# Editing a minibinder against a phosphate ABC transporter substrate-binding protein

The target was the phosphate ABC transporter substrate-binding protein from *Sterolibacterium* sp.

Target sequence: MNNHHMKHFRARLALLALLGGLGLSGQVQAEEPIVLVATSRNVPLAQLTARQVADLFLGQSLGELKLRPIDSSDETLRERFYQRVAGLSANRARAVWARLVFATRQMPPLEMSPEEAAQQLLTTGDAITYLYRDRLPKGTKVLLVLP

Starting binder sequence: DDDDMDEIIRELGLDDEDEREFKRLYKMYRRYKASGDDDNDDRDYYMYKLLQFLRTPAPKKGLPDFDDAIFKLLEQ

The two are predicted to dock like this:
């Protein structure tokens, strides 16, 4: 057994972890854009919790509320949304839906570009989606803010 | 890839490029489904992508029971 080599190996791994941590910490992530969960103006609802939003986008009922969720084709936005409301990656959320489709024949939310999703908020009375704050059109209602 | 796949291709009126992409996604889905082990994030990924590809509005020729046709295809 060569304990001398194991000591050097452990020291090198600790140094690499320290240098990697310092390098990552040197990158300021001060400004991830704020994501808003929004719906059509006439929806009779003031707010939702993150849990309620996650349930809706992952195929669970919110009682008699009949909102139509719309997923984003912008993968970065989608990743941020699912991470914040459910602690899931976008692909994990897709896997949830893949299993739900076979079990129940429910269809997942349609995917749209952020621009198309924003238009749904303006032109229908039942859409709910997520958008960066600077892309939310006037005349919509914010239900949840995701920092 | 049987009568259900050909029916979907015909009813949607897919052009050559879209038919090629549909067949690619279906082949990948079947490959991972047949492995039987899942786990399998790849099966779920290709199933999801195939489903959303078939639901894209641009080639909407409404089969009256389009969702049922998709489910028949995915269950094979």
């Amino acid at each position: 057994m060569n304990n001398h080599h194991m000591k050097h190996f452990r020291a090198r791994l600790a140094l690499l972890a320290l240098l990697g941590g310092l390098g990552l910490s040197g990158q300021v992530q001060a400004e991830e854009p704020i994501v808003l969960v929004a719906t059509s103006r006439n929806v009779p609802l003031a707010q939702l919790t993150a849990r309620q939003v996650a349930d809706l986008f992952l195929g669970q009922s919110l009682g008699e509320l009949k909102l139509r969720p719309i997923d984003s084709s912008d993968e970065t936005l989608r990743e941020r949304f699912y991470q914040r409301v459910a602690g899931l990656s976008a692909n994990r959320a897709r896997a949830v839906w893949a299993r739900l489709v076979f079990a129940t024949r429910q269809m997942p939310p349609l995917e749209m570009s952020p621009e198309e999703a924003a238009q749904q908020l303006l032109t229908t009375g039942d859409a709910i989606t997520y958008l960066y704050r600077d892309r939310l059109p006037k005349g919509t209602k914010v239900l949840l803010v995701l920092p | 890839d049987d009568d259900d796949m050909d029916e979907i291709i015909r009813e949607l009126g897919l052009d050559d490029e879209d038919e090629r992409e549909f067949k690619r996604l279906y082949k990948m889905y079947r490959r991972y489904k047949a492995s039987g082990d899942d786990d399998n994030d790849d099966r779920d990924y290709y199933m999801y992508k195939l489903l959303q590809f078939l639901r894209t509005p641009a080639p909407k020729k409404g089969l009256p029971d389009f969702d049922d046709a998709i489910f028949k295809l995915l269950e094979q």

All structures and outcomes here come from computed predictions, not from measurements of binding.

## Binder helices 3 and 4

Step 1 changed the binder's L to F at position 51 and F to Y at position 71. The variant ranked lower than the starting design, which remained the baseline. L51 had rested on target M107 and P108, and F71 on target V101, R105 and M107. The larger side chains may have crowded this patch, but the variant could not be placed reliably.

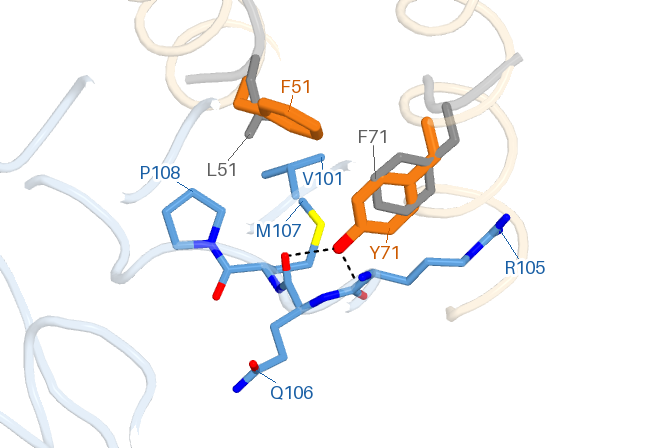
The edits L to F at position 51 and F to Y at position 71 near target V101, R105, M107 and P108, with old side chains gray, new ones orange and target residues blue. The close-ups each come from a single predicted structure, whose polar contacts are dashed; a bond that most other predictions lack is treated as absent in the text.

Step 2, D to I at position 39 and L to R at position 74, gave a predicted loss. Binder D39 lay in a loop without lasting target contact, whereas L74 had touched target F102. A charge may suit that nonpolar spot poorly, though the new binding mode was uncertain.

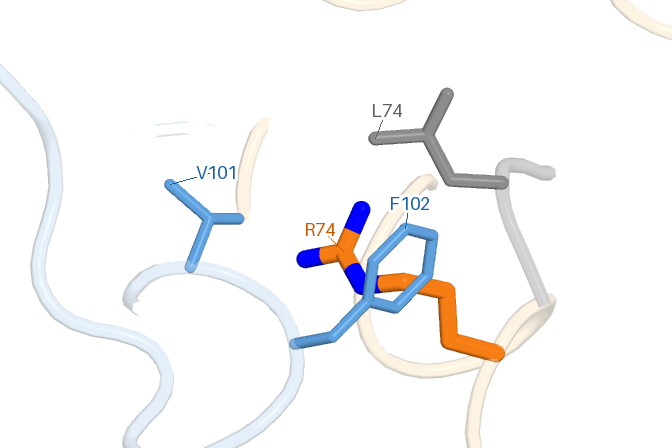
L to R at position 74, overlaid on the earlier pose, near target V101 and F102.

Step 3 combined D to Q at position 44, M to V at 47, D to E at 68 and F to E at 71, and was expected to hurt. Replacing the ring at binder position 71 with an acid plausibly cost nonpolar packing, but no dependable complex emerged to distinguish the edits.

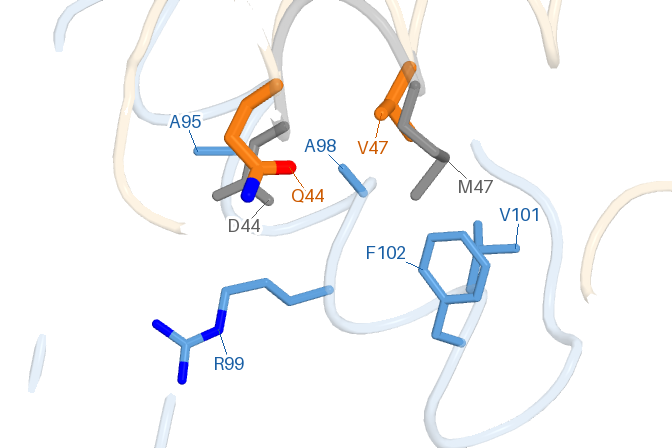
D to Q at position 44 and M to V at 47, near target A95, A98, R99 and F102.

## The target loop from R105 to M112

Step 4 changed R to K at position 31 and L to V at 51, a predicted gain that became the baseline. Binder position 31 stayed clear of the target. V51 kept target P108 but left M107, which binder I70 now reached. The smaller side chain may have let the helices settle differently.

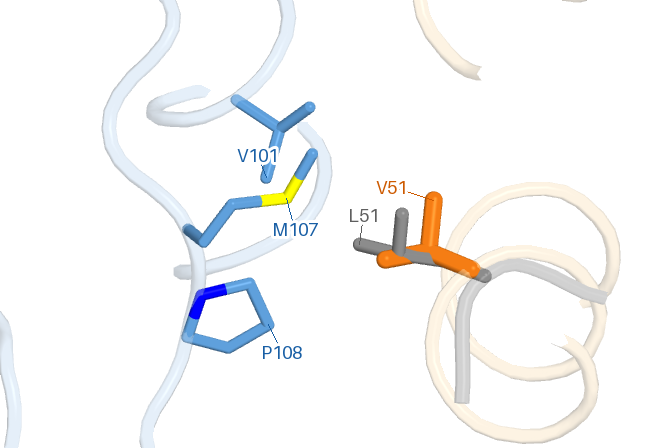
L to V at position 51, near target V101, M107 and P108.

Step 5, Q to L at position 52 and F to S at 71, ranked far lower. Binder Q52 had hydrogen-bonded to the backbone of target P109, which leucine's side chain cannot do, and serine offers little of phenylalanine's packing surface. Either could explain the loss, as the variant's placement was unreliable.

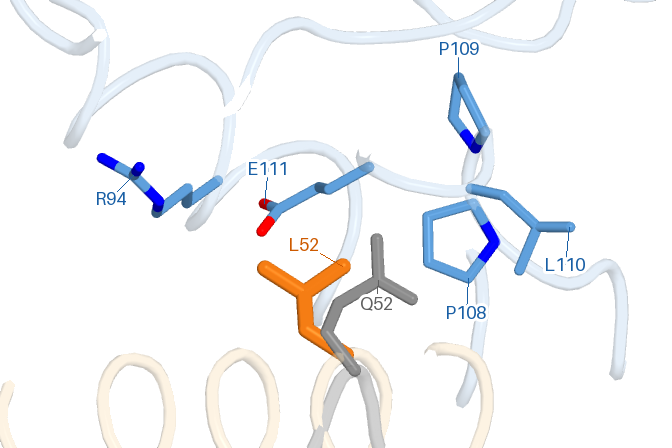
Q to L at position 52, overlaid on the earlier pose, near target P109 and E111.

Step 6 changed only P to H at position 59. The result, a far better predicted binder, became the baseline. Proline had only grazed target L110, while histidine lay against both L110 and M112. Binder V51 also reached target M107, although binder D68 lost its salt bridge to target R105. The longer reach probably helped, and removing proline may have eased the end of helix 3.

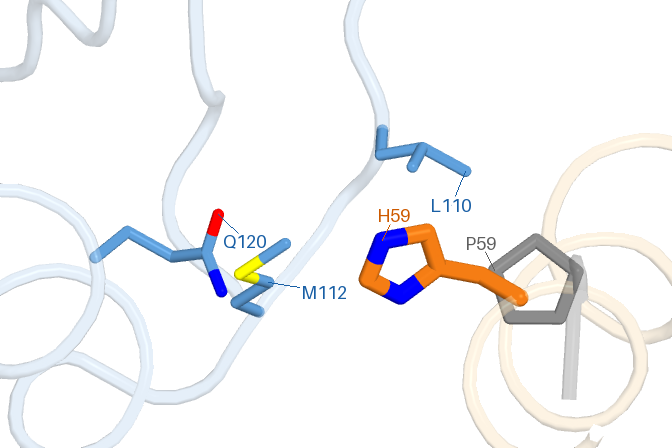
P to H at position 59, near target L110, M112 and Q120.

Step 7, P to M at position 57 and F to L at 71, ranked higher and was carried forward. Binder position 57 made no lasting target contact either way. L71 kept target R105 and M107 but gave up V101, so the contacts do not explain the gain. Losing another helix 3 proline may have contributed.

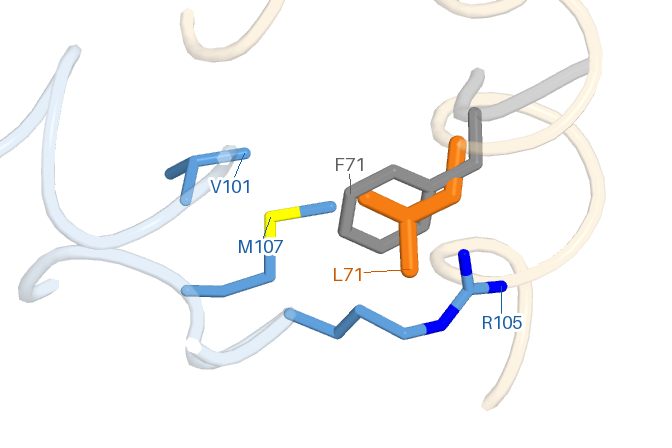
F to L at position 71, near target V101, R105 and M107.

Step 8 introduced D to R at position 44 and L to R at 71, and produced a large predicted loss. Binder D44 had formed a salt bridge with target R99; R44 instead brought like charges together, a likely penalty. R71 hydrogen-bonded to the backbone of target R105, but elsewhere binder Y48 lost its hydrogen bonds to target R78 and E111.

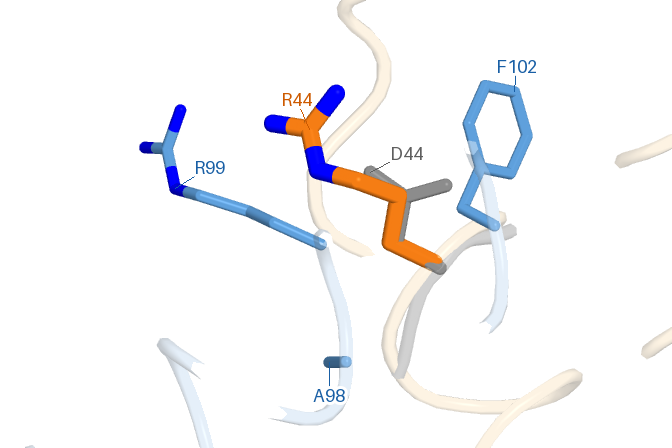
D to R at position 44, with the old binder overlaid on the new pose, near target A98, R99 and F102.

Step 9 changed R to M at positions 30 and 55 and D to E at 68. It was expected to be a stronger binder and became the baseline. Binder M55 gave up arginine's hydrogen bond to the target P108 backbone but fitted against the nonpolar M107, P108 and L110. The longer E68 restored the salt bridge to target R105, and binder Q52 gained a hydrogen bond to the target E111 backbone. Position 30 stayed off the interface. No edit's share was isolated.

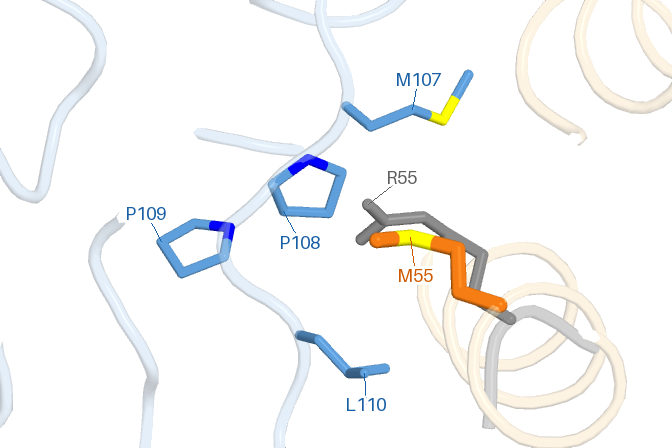
R to M at position 55, near target M107, P108 and L110.

## The target helix around A98, R99 and F102

Step 10 combined D to M at position 4, N to R at 40, R to F at 43 and M to V at 47. This predicted gain became the baseline. Binder R43 had sat near the like-charged target R99, whereas F43 met target F102, plausibly a better match. However, R40 brought a new positive charge to R99. V47 kept target A98 and F102 but left V101, and position 4 remained off the interface.

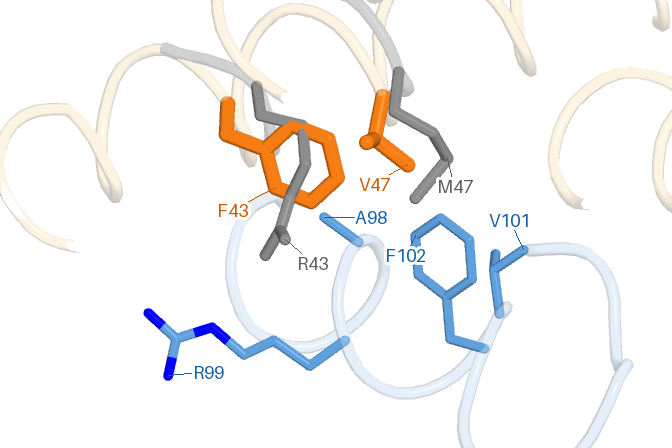
M to V at position 47 and R to F at 43, near target A98, R99, V101 and F102.

Step 11, F to I at position 43 and D to W at 44, made a poorer predicted binder. I43 no longer reached target F102. W44 did, but gave up the salt bridge to target R99. Losing the ring at 43 or adding bulk at 44 may have been responsible.

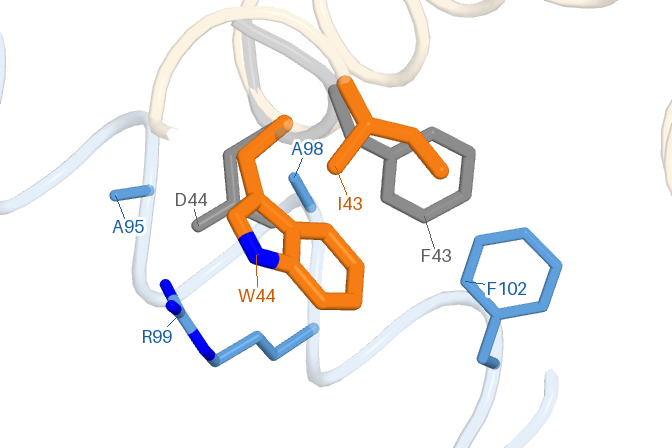
D to W at position 44 and F to I at 43, near target A98, R99 and F102.

Step 12, M to K at position 30 and V to A at 47, ranked about level, so the baseline stood. Position 30 again stayed off the interface. Alanine only brushed target A98 and F102, but binder Y29 now reached F102, perhaps compensating.

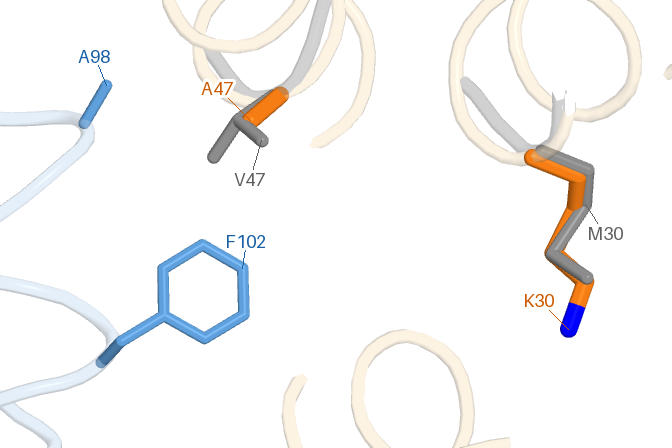
V to A at position 47 and M to K at 30, with target A98 and F102.

Step 13, D to E at position 44, made no appreciable predicted difference and was not kept. Glutamate left target A95 but retained A98 and the salt bridge to R99, suggesting that either acid fitted.

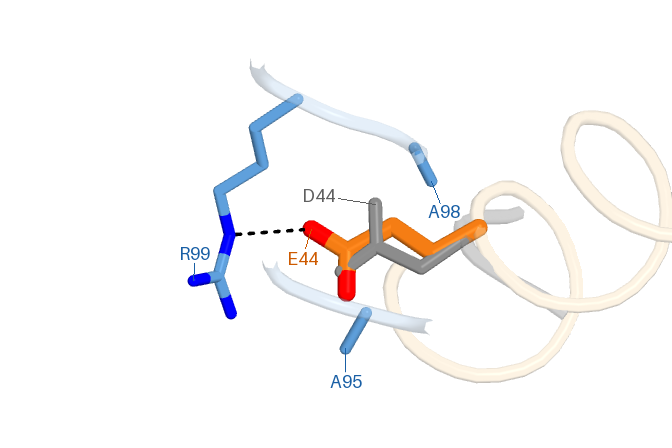
D to E at position 44, near target A95, A98 and R99.

Step 14 changed R to K at position 40, D to L at 44 and V to I at 51. The ranking hardly moved, and the baseline stayed. L44 touched target A95, A98 and R99 without a salt bridge, while K40 withdrew from R99, so lost attraction and relieved repulsion may have cancelled. I51 additionally reached target V101, and binder L74 left target F102.

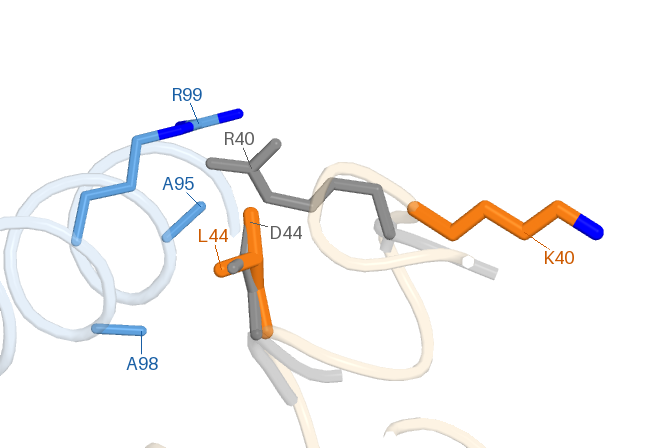
D to L at position 44 and R to K at 40, near target A95, A98 and R99.

Step 15, M to K at position 28, D to E at 44 and V to A at 47, was predicted to be neutral and was set aside. Binder position 28 had no lasting target contact. E44 kept the bridge to target R99, while A47 and binder Y29 both touched target F102, consistent with steps 12 and 13.

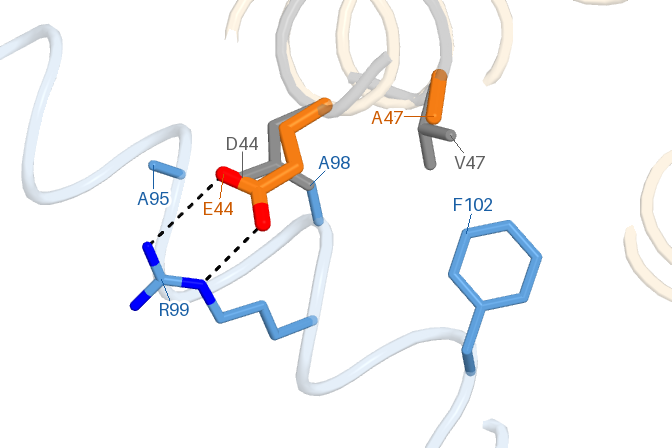
D to E at position 44 and V to A at 47, near target A95, A98, R99 and F102.

Step 16 changed V to D at position 47, V to I at 51 and L to I at 71, and was expected to be a much weaker binder. D47 made only glancing contact with target A98 and F102. Because alanine had been tolerated there, charge beside this nonpolar surface was a likelier cause than lost packing. I51 again reached target V101, and I71 kept target R105 and M107, though an effect of its branched shape could not be excluded.

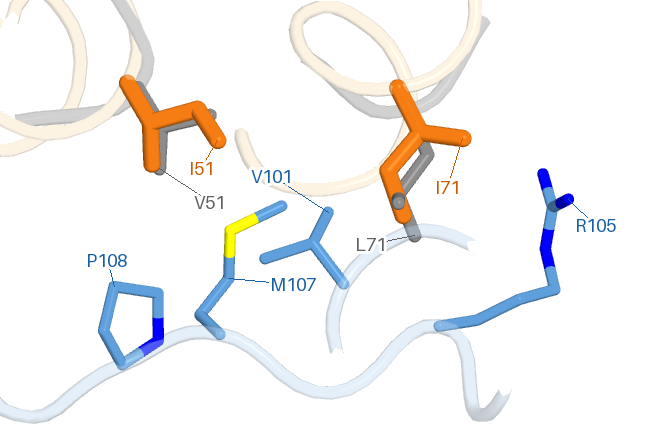
L to I at position 71 and V to I at 51, near target V101, R105, M107 and P108.

## The whole interface

The best design came from step 10 and carried the edits of steps 4, 6, 7, 9 and 10. It ranked far higher than the start, with a confidently predicted interface.

Final binder sequence: DDDMMDEIIRELGLDDEDEREFKRLYKMYMKYKASGDDDRDDFDYYVYKLVQFLMTMAHKKGLPDFDEAILKLLEQ

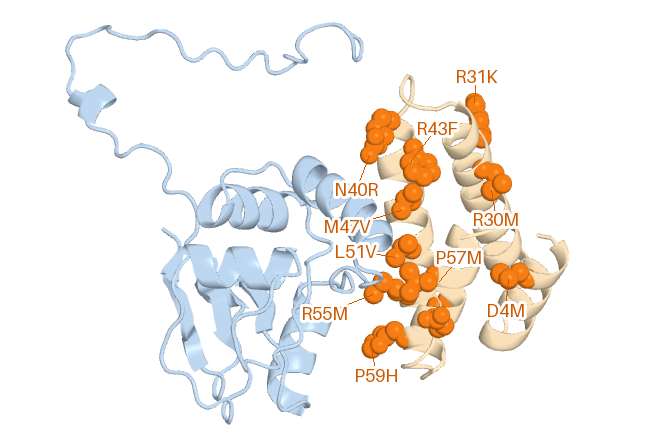
The final complex, with the target pale blue, the binder pale orange and side chains that differ from the start as orange spheres.

The predictions favored nonpolar cover for two target patches. Around target A98 and F102, this meant binder F43, L74 and a small nonpolar residue at 47. Along target M107, P108 and L110, it meant binder V51, M55, I70 and L71, extended by H59, the only edit to give a predicted gain when tested alone.

Polar contacts framed these patches. Binder Y48 hydrogen-bonded to target R78 and E111, and Q52 to the backbone of target P109 and E111. Binder E68 and E75 paired with target R105. Either acid at binder position 44 suited target R99, and leucine was tolerated there alongside other edits.

The predictions disfavored variants with charge at binder positions 47, 71 or 74, arginine or tryptophan at 44, phenylalanine at 51, leucine at 52, or serine or tyrosine at 71. Each came with other edits, so these cautions remain inferences.